Side-chain replacements in a minibinder for a Methanosarcina PAS domain-containing protein

The starting design is an 85-residue minibinder that lays its first helix, three strands and nearby loops against a mostly helical surface of its target, a PAS domain-containing protein from Methanosarcina. All structures and binding effects here come from computation rather than measurement.

Target sequence: MRKVKEKRVKVRIIEAAGSNFCVAACDGQKVHDIIVDLFRKNRKVELSFAENDELTPAFLNSAVGQLYGTFPAELIEKNLSFADLDPEDEAVLKRVMERAKGYFEHAYSCRKALRDVIGGEDA

Starting design: SIKKLTDLSPEERALLRQAYAAAVKNSDFIALREAFPKIVVEAAEFKGDFVFIYVSYLDDDGEIRKVVLRYNLITGEVVMNALPN

The two are predicted to dock like this:
């Protein structure tokens, strides 16, 4: 039985999305789905933004922000790292992640309260 | 006044249950939930013959957006309106 490797699986967004321009416009979901698959296989991930010409909040929310709706924040922050970002893009990514984290933590509490009211509980 | 769902009286809980059952059949709300499946019911308000259901969602740009569903206790009608950010 092989030991789990400490090395992070490097995912280059330009390759995952299929275009350095398309990455900026639309293809965050493809990156998201790759990350989800790797997390479910207990692999750590490094996202590389090398050779990317443009980066948008929409792409970052689709690729990374959505993860907070599926996985605990601690898991994401331990197992997902980022490379090849300039400070401006890093700031945008941090803001997207912080907003998504806060929203989904709040959402969990509200969904529990709603379930108590509408009787997904048959109580 | 607008109330958290944890602060509702038993009567208010029953009214919200009725209103939400109607709201999930509303075509605008169905479309919203299909586009953003992780919407959040934030709060309710009970005013006259109406129940207001306050909903938020995270849009494609990662911005928090808000809508309100107004349920008419007399007619059963549901209307969904966007709220300013």
């Amino acid at each position: 039985m092989r030991k789990v490797k400490e090395k992070r699986v490097k995912v280059r967004i330009i390759e995952a999305a299929g275009s350095n321009f398309c990455v900026a416009a639309c293809d965050g979901q493809k990156v998201h789905d790759i990350i989800v698959d790797l997390f479910r296989k207990n692999r750590k991930v490094e996202l590389s933004f090398a050779e990317n010409d443009e980066l948008t909040p929409a792409f970052l929310n689709s690729a990374v922000g959505q993860l907070y709706g599926t996985f605990p924040a601690e898991l994401i922050e331990k197992n997902l790292s980022f490379a090849d970002l300039d400070p401006e893009d890093e700031a945008v990514l941090k803001r997207v992640m912080e907003r998504a984290k806060g929203y989904f933590e709040h959402a969990y509490s509200c969904r529990k309260a709603l379930r108590d009211v509408i009787g997904g509980e048959d109580a | 006044s607008i109330k958290k769902l944890t602060d509702l009286s038993p009567e208010e809980r029953a009214l919200l249950r009725q209103a939400y059952a109607a709201a999930v059949k509303n075509s605008d709300f169905i479309a919203l939930r299909e586009a953003f499946p992780k919407i959040v019911v934030e709060a309710a308000e009970f005013k006259g013959d109406f129940v207001f259901i306050y909903v938020s969602y995270l849009d494609d740009d990662g911005e928090i957006r808000k809508v309100v569903l107004r349920y008419n206790l007399i007619t059963g009608e549901v209307v969904m309106n966007a709220l300013p950010n």

Residues belong to the binder unless marked as the target's. Leu5, Leu16 and Tyr20 cover a hydrophobic patch around target Leu114, Val117 and Ile118. Val40, Leu58 and Ile64 surround target Tyr103, while Glu42 and Glu63 reach target His106 and Arg99, respectively. Each design is built on and compared with the current lead, initially this one.

Problem: What does Lys38His/Ile64Ser do?

Solution: It is predicted to be harmless but no better, so the lead stays. Loop residue 38 still touches target Phe104, trading a hydrogen bond to target Gly69 for a backbone bond to target Tyr103. In strand 3, Ser64 loses the packing against that tyrosine, which seems dispensable or compensated.

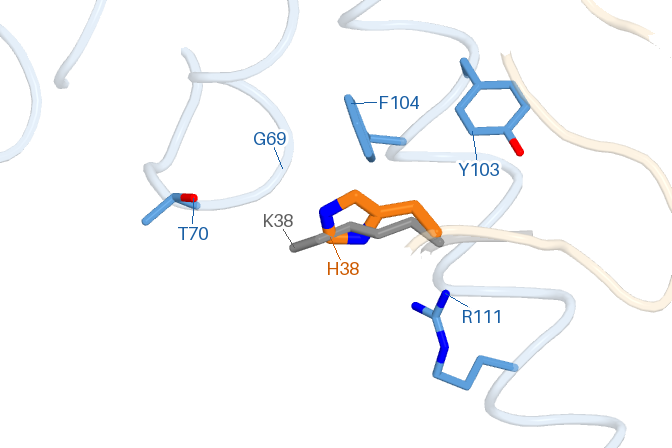
Lys38His near target Gly69, Tyr103 and Phe104, with the old side chain gray, the new one orange and target residues blue. Each close-up shows one of several predicted models, with close polar atoms joined by dashes; only those that persist from model to model count as bonds in the text.

Problem: How does Arg13Lys/Val40Ile compare?

Solution: It ranks better and becomes the current lead. In strand 1, the larger Ile40 adds target His106 to its contacts. In helix 1, Lys13 stays against target Val117 but loses arginine's hydrogen bond to the backbone of target Asp116. Either replacement could account for the gain.

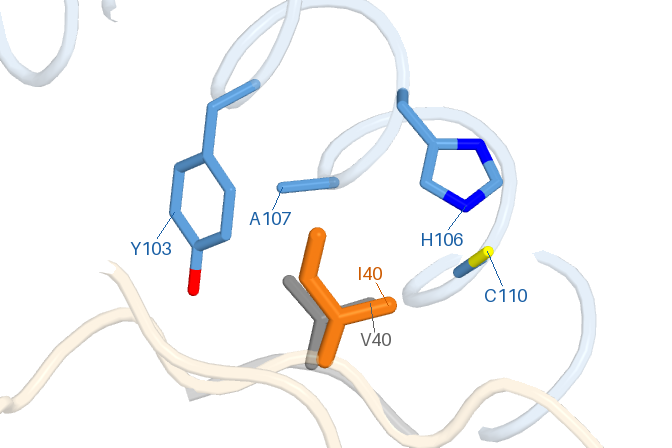
Val40Ile among target Tyr103, His106, Ala107 and Cys110.

Problem: What follows from Leu8Ser/Arg17Gln/Tyr20Phe/Glu63Phe?

Solution: The design scores far below the lead. Gln17 and Phe20 preserve their helix 1 contacts, but Phe63 in strand 3 substitutes packing for the salt bridge to target Arg99. Ser8 loses a marginal contact, and Lys38 nears the like-charged target Arg111. Poorer charge pairing may contribute.

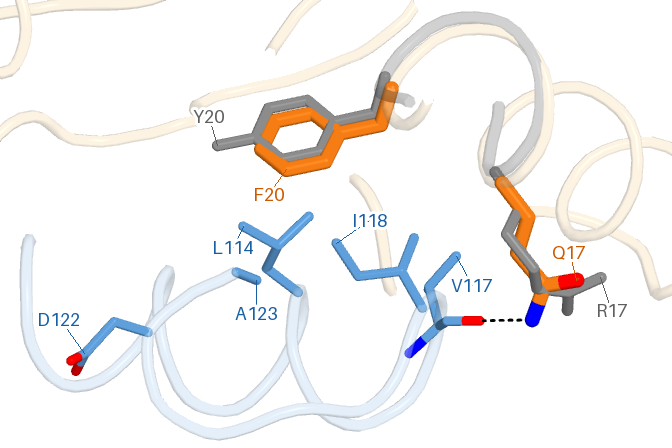
Tyr20Phe and Arg17Gln beside target Leu114, Val117 and Ile118.

Problem: Where does Lys38Asn/Glu63Asp rank?

Solution: It ranks about level and is not kept. Asn38 gives up the bond to target Gly69, and Leu58 slips off target Phe104. The shorter Asp63 still pairs with target Arg99, suggesting that charge matters more than length there.

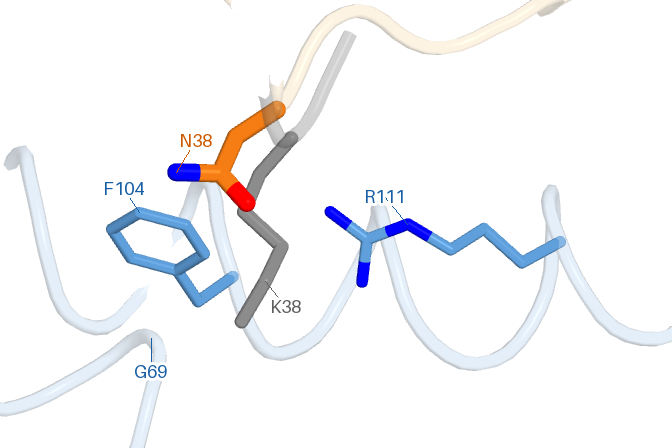
Lys38Asn with target Gly69, Phe104 and Arg111.

Problem: What is the effect of Ile39Val/Ile40Trp?

Solution: The pair is computed to be unfavorable. Trp40 retains target Ala107 and Cys110 but loses target Tyr103 and His106, and both Val39 and Lys38 lose their links to that tyrosine. The indole may be too bulky for this site.

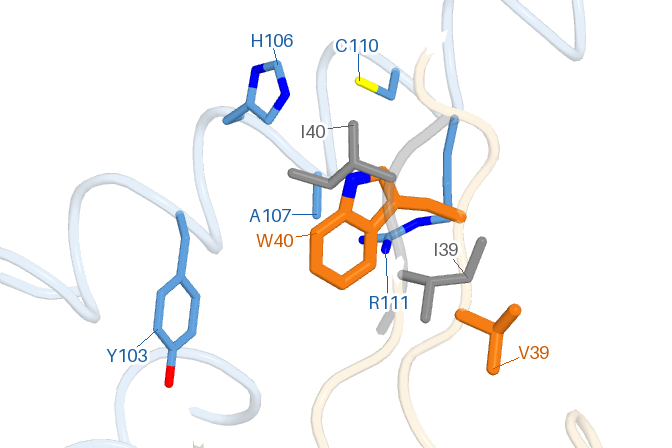
Ile40Trp and Ile39Val near target Tyr103, Ala107 and Cys110.

Problem: How does Tyr20Phe/Glu42Lys fare?

Solution: It is expected to hurt. Phe20 covers target Leu114 and Ile118 as tyrosine does, whereas Lys42 in strand 1 loses the hydrogen bond and packing with target His106. The charge reversal is the likelier cause, though it is not isolated.

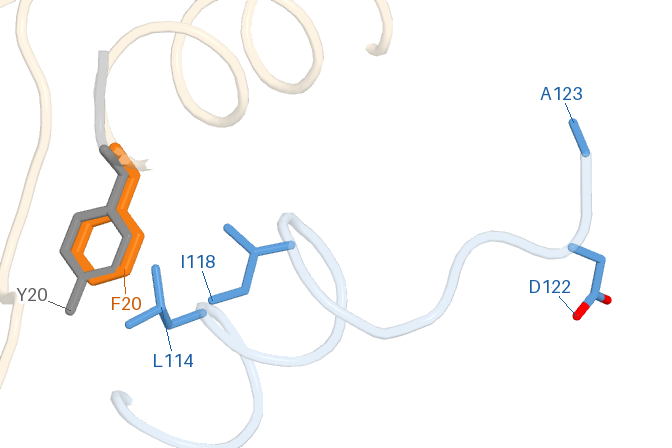
Tyr20Phe beside target Leu114 and Ile118.

Problem: What happens with Ile39Ser alone?

Solution: It scores above the lead and is carried forward. This loop position only grazes the target before and after, but its neighbors shift. Lys38 and Ile40 engage target Arg111, while the bond to target Gly69 and packing against target His106 lapse. A small polar residue may let the loop settle differently.

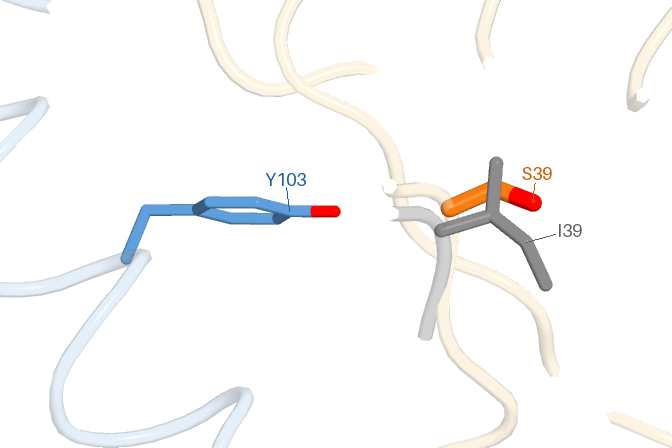
Ile39Ser next to target Tyr103.

Problem: How does Leu58Phe/Asp61Leu rank?

Solution: It ranks worse. In strand 2, Phe58 meets target Ala100, Tyr103 and Phe104 just as leucine does. Leu61 sheds most of aspartate's light contacts, and Asp60 loses its backbone hydrogen bond to target Asn61, so a disturbed loop may be responsible.

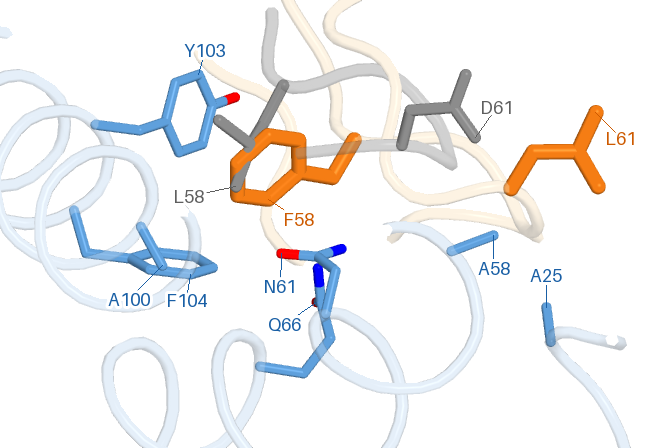
Leu58Phe and Asp61Leu with target Ala58, Asn61, Tyr103 and Phe104.

Problem: What does Glu42Arg do?

Solution: The replacement is predicted to be harmful. Arg42 loses the hydrogen bond to target His106, and Lys38 and Ile40 let go of target Arg111. Together with the lysine result, this suggests that a long cation suits the site poorly.

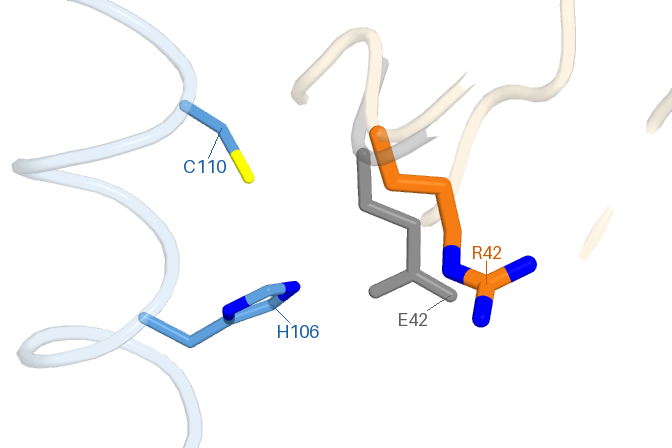
Glu42Arg near target His106 and Cys110.

Problem: Does Leu8Tyr change the ranking?

Solution: Yes, it scores below the lead. Neither side chain at this loop position touches the target consistently, and the contacts do not explain the drop.

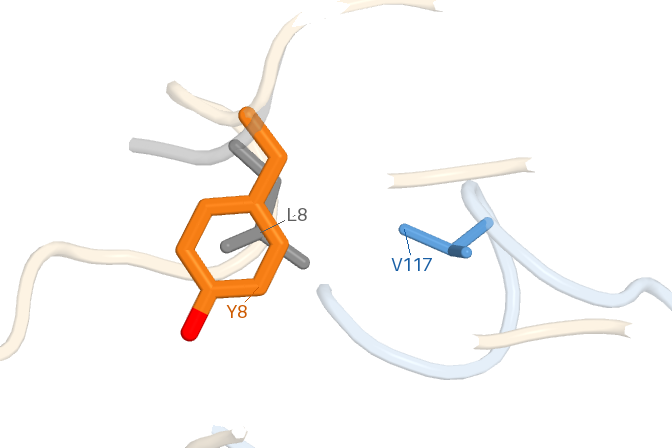
Leu8Tyr shown with target Val117.

Problem: What comes of Leu58Trp?

Solution: Tryptophan is computed to be unfavorable. It gains a hydrogen bond to target Asn61 and packing against target Arg99, but leaves target Phe104. Meanwhile Asp60 loses its bond to that asparagine and Ile64 its contact with that arginine. The large ring appears to displace its neighbors' interactions.

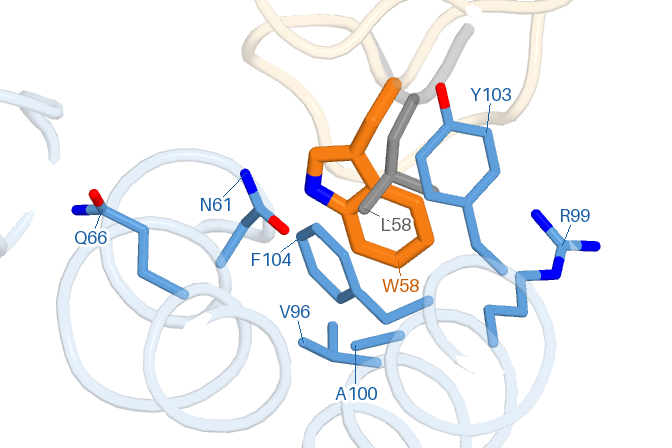
Leu58Trp among target Asn61, Arg99, Tyr103 and Phe104.

Problem: How does Glu63Ser compare?

Solution: This replacement is expected to hurt. Short, neutral serine cannot form the salt bridge to target Arg99, and a new backbone bond from Gly62 to the same arginine apparently fails to compensate.

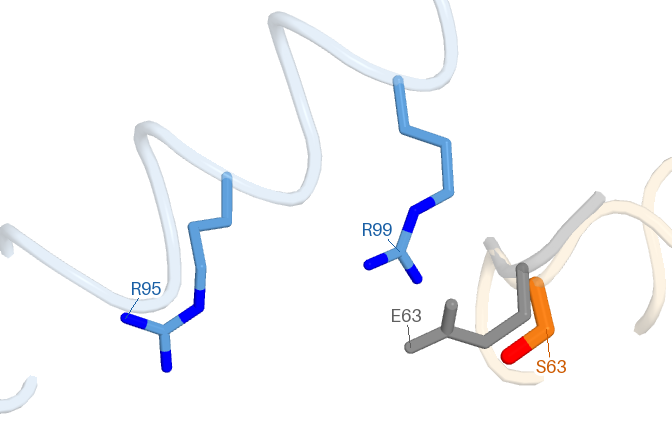
Glu63Ser beside target Arg95 and Arg99.

Problem: Where does Arg17Ala/Glu34Arg/Ile40Val/Ser56Ile fall?

Solution: It ranks better, and all four replacements enter the current lead. Ile56 in strand 2 keeps the backbone hydrogen bond to target Tyr103 and adds nonpolar packing there, as Val40 withdraws from that residue. Glu42 gains packing with target His106 and Cys110. Ala17 loses the bond to target Val117, and position 34 in helix 2 makes no lasting contact either way. Ile56 is a plausible contributor, but no single replacement can be credited.

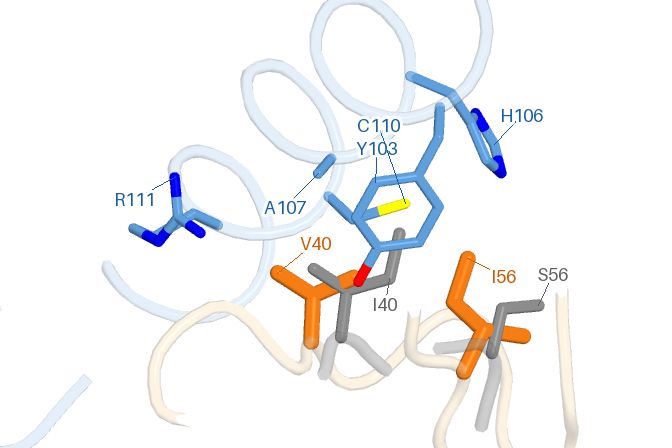
Ile40Val and Ser56Ile near target Tyr103, Ala107 and Cys110.

Problem: What is the result of Leu16Asn/Glu63Pro?

Solution: It ranks far worse, and no reliable bound arrangement is predicted. Asn16 puts a polar group where leucine meets target Val117, while Pro63 removes the charge facing target Arg99 and may distort strand 3. These explanations rest on chemistry and the old contacts alone.

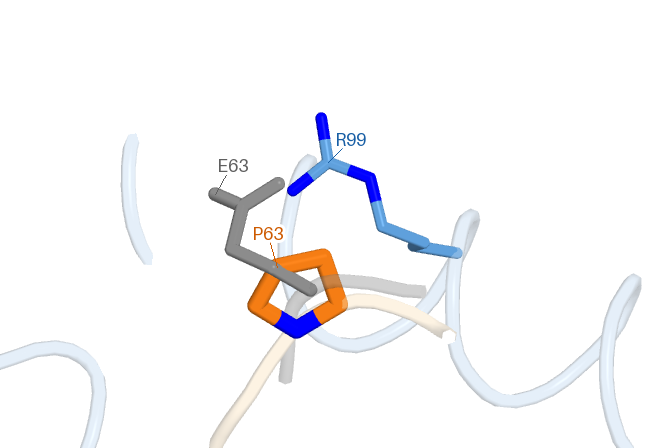
Glu63Pro near target Arg99, with the variant overlaid on the earlier design's pose.

Problem: How does Tyr57Val fare?

Solution: It is predicted to be harmful. Both side chains merely brush target Tyr103, yet Asp60 loses its backbone bond to target Asn61. Tyr57 may support strand 2 and the following loop from within the binder.

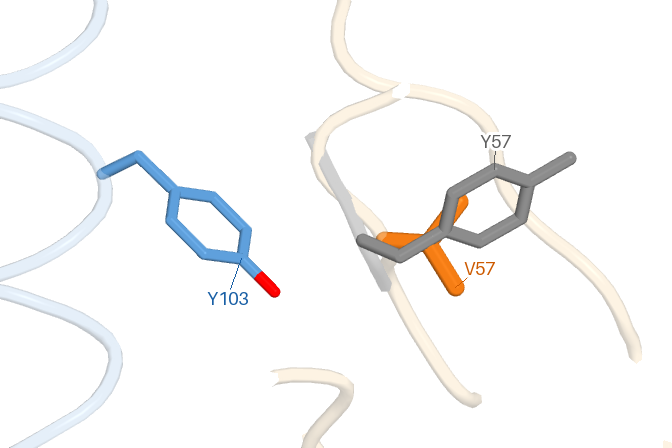
Tyr57Val beside target Tyr103.

Problem: What does Lys38Met/Asp61Ser do?

Solution: The design scores below the lead, in which Lys38 again bonds to the backbone of target Gly69. Methionine cannot supply that bond, and Ile64 also leaves target Arg99, while Ser61 keeps aspartate's light contacts. Earlier designs tolerate losing the glycine bond, so the cause is uncertain.

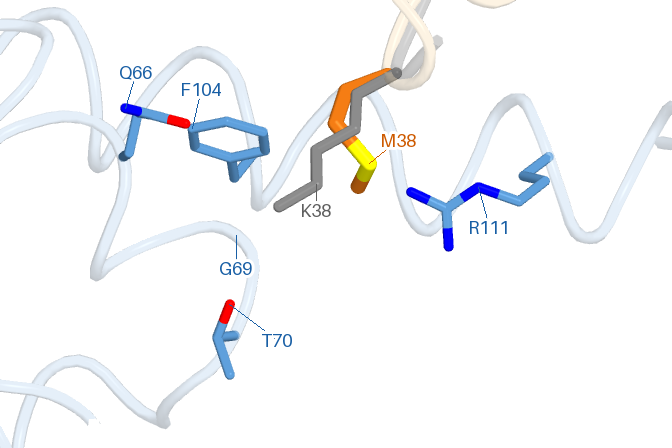
Lys38Met with target Gly69, Phe104 and Arg111.

Problem: How does Glu42Arg/Asp61Glu compare?

Solution: The combination is computed to be unfavorable. The longer Glu61 settles against target Ala58, but Arg42 forfeits the hydrogen bond to target His106 and close packing with target His106 and Cys110. This agrees with the result for Glu42Arg alone.

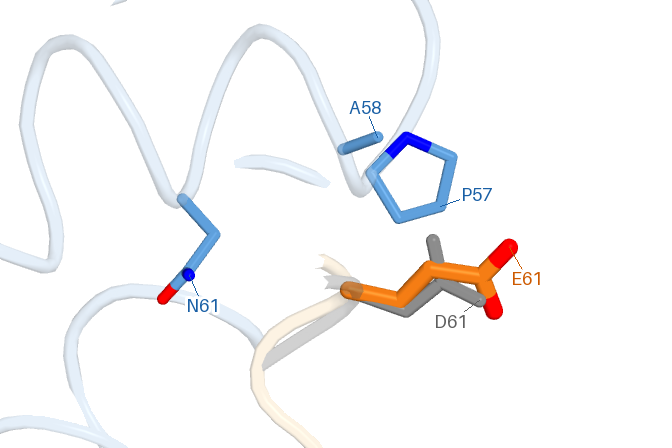
Asp61Glu near target Pro57, Ala58 and Asn61.

Problem: What follows from Glu42His/Leu58Phe/Gly62Asn/Glu63Gln?

Solution: It ranks worse. Phe58 broadens its packing, and Asn62 adds hydrogen bonds to target Asn61, Val96 and Arg99. However, His42 loses the bond to target His106 and Gln63 the salt bridge to target Arg99. The added contacts seem not to replace those of the glutamates.

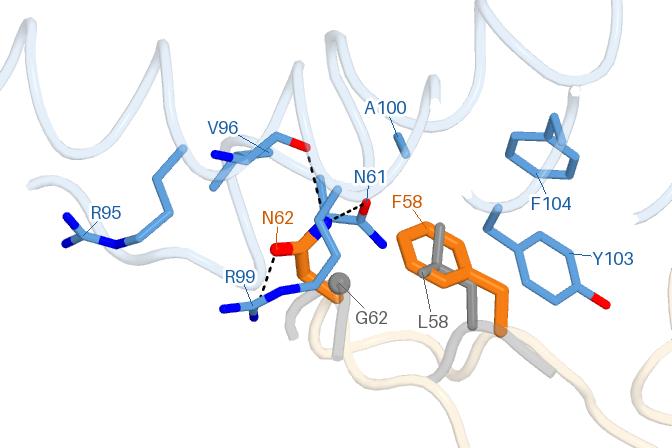
Leu58Phe and Gly62Asn among target Asn61, Val96, Arg99 and Tyr103.

The best design overall is Arg13Lys/Arg17Ala/Glu34Arg/Ile39Ser/Ser56Ile, with position 40 back at valine. It ranks far better than the start, and its interface is predicted with confidence.

Final design: SIKKLTDLSPEEKALLAQAYAAAVKNSDFIALRRAFPKSVVEAAEFKGDFVFIYVIYLDDDGEIRKVVLRYNLITGEVVMNALPN

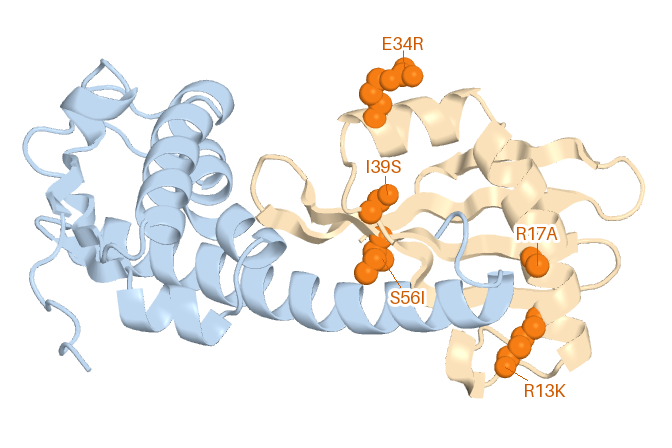
The final complex, with the target pale blue, the binder pale orange and side chains that differ from the start as orange spheres.

The predictions favor hydrophobic cover on two target patches. Leu5, Leu16, Tyr20 and Val41 serve the one around target Leu114 and Val117. Val40, Ile56, Leu58 and Ile64 serve the one from target Arg99 to Arg111, where medium-sized aliphatic side chains appear to fit. They also favor glutamate at 42 facing target His106, an acid at 63 facing target Arg99, serine at 39, and a loop around Asp60 whose backbone reaches target Asn61.

They disfavor cations at 42, loss of the charge at 63, and designs with aromatic bulk at 40 or 58. Leu8 and Tyr57 also rank above the alternatives tried, despite making little contact with the target.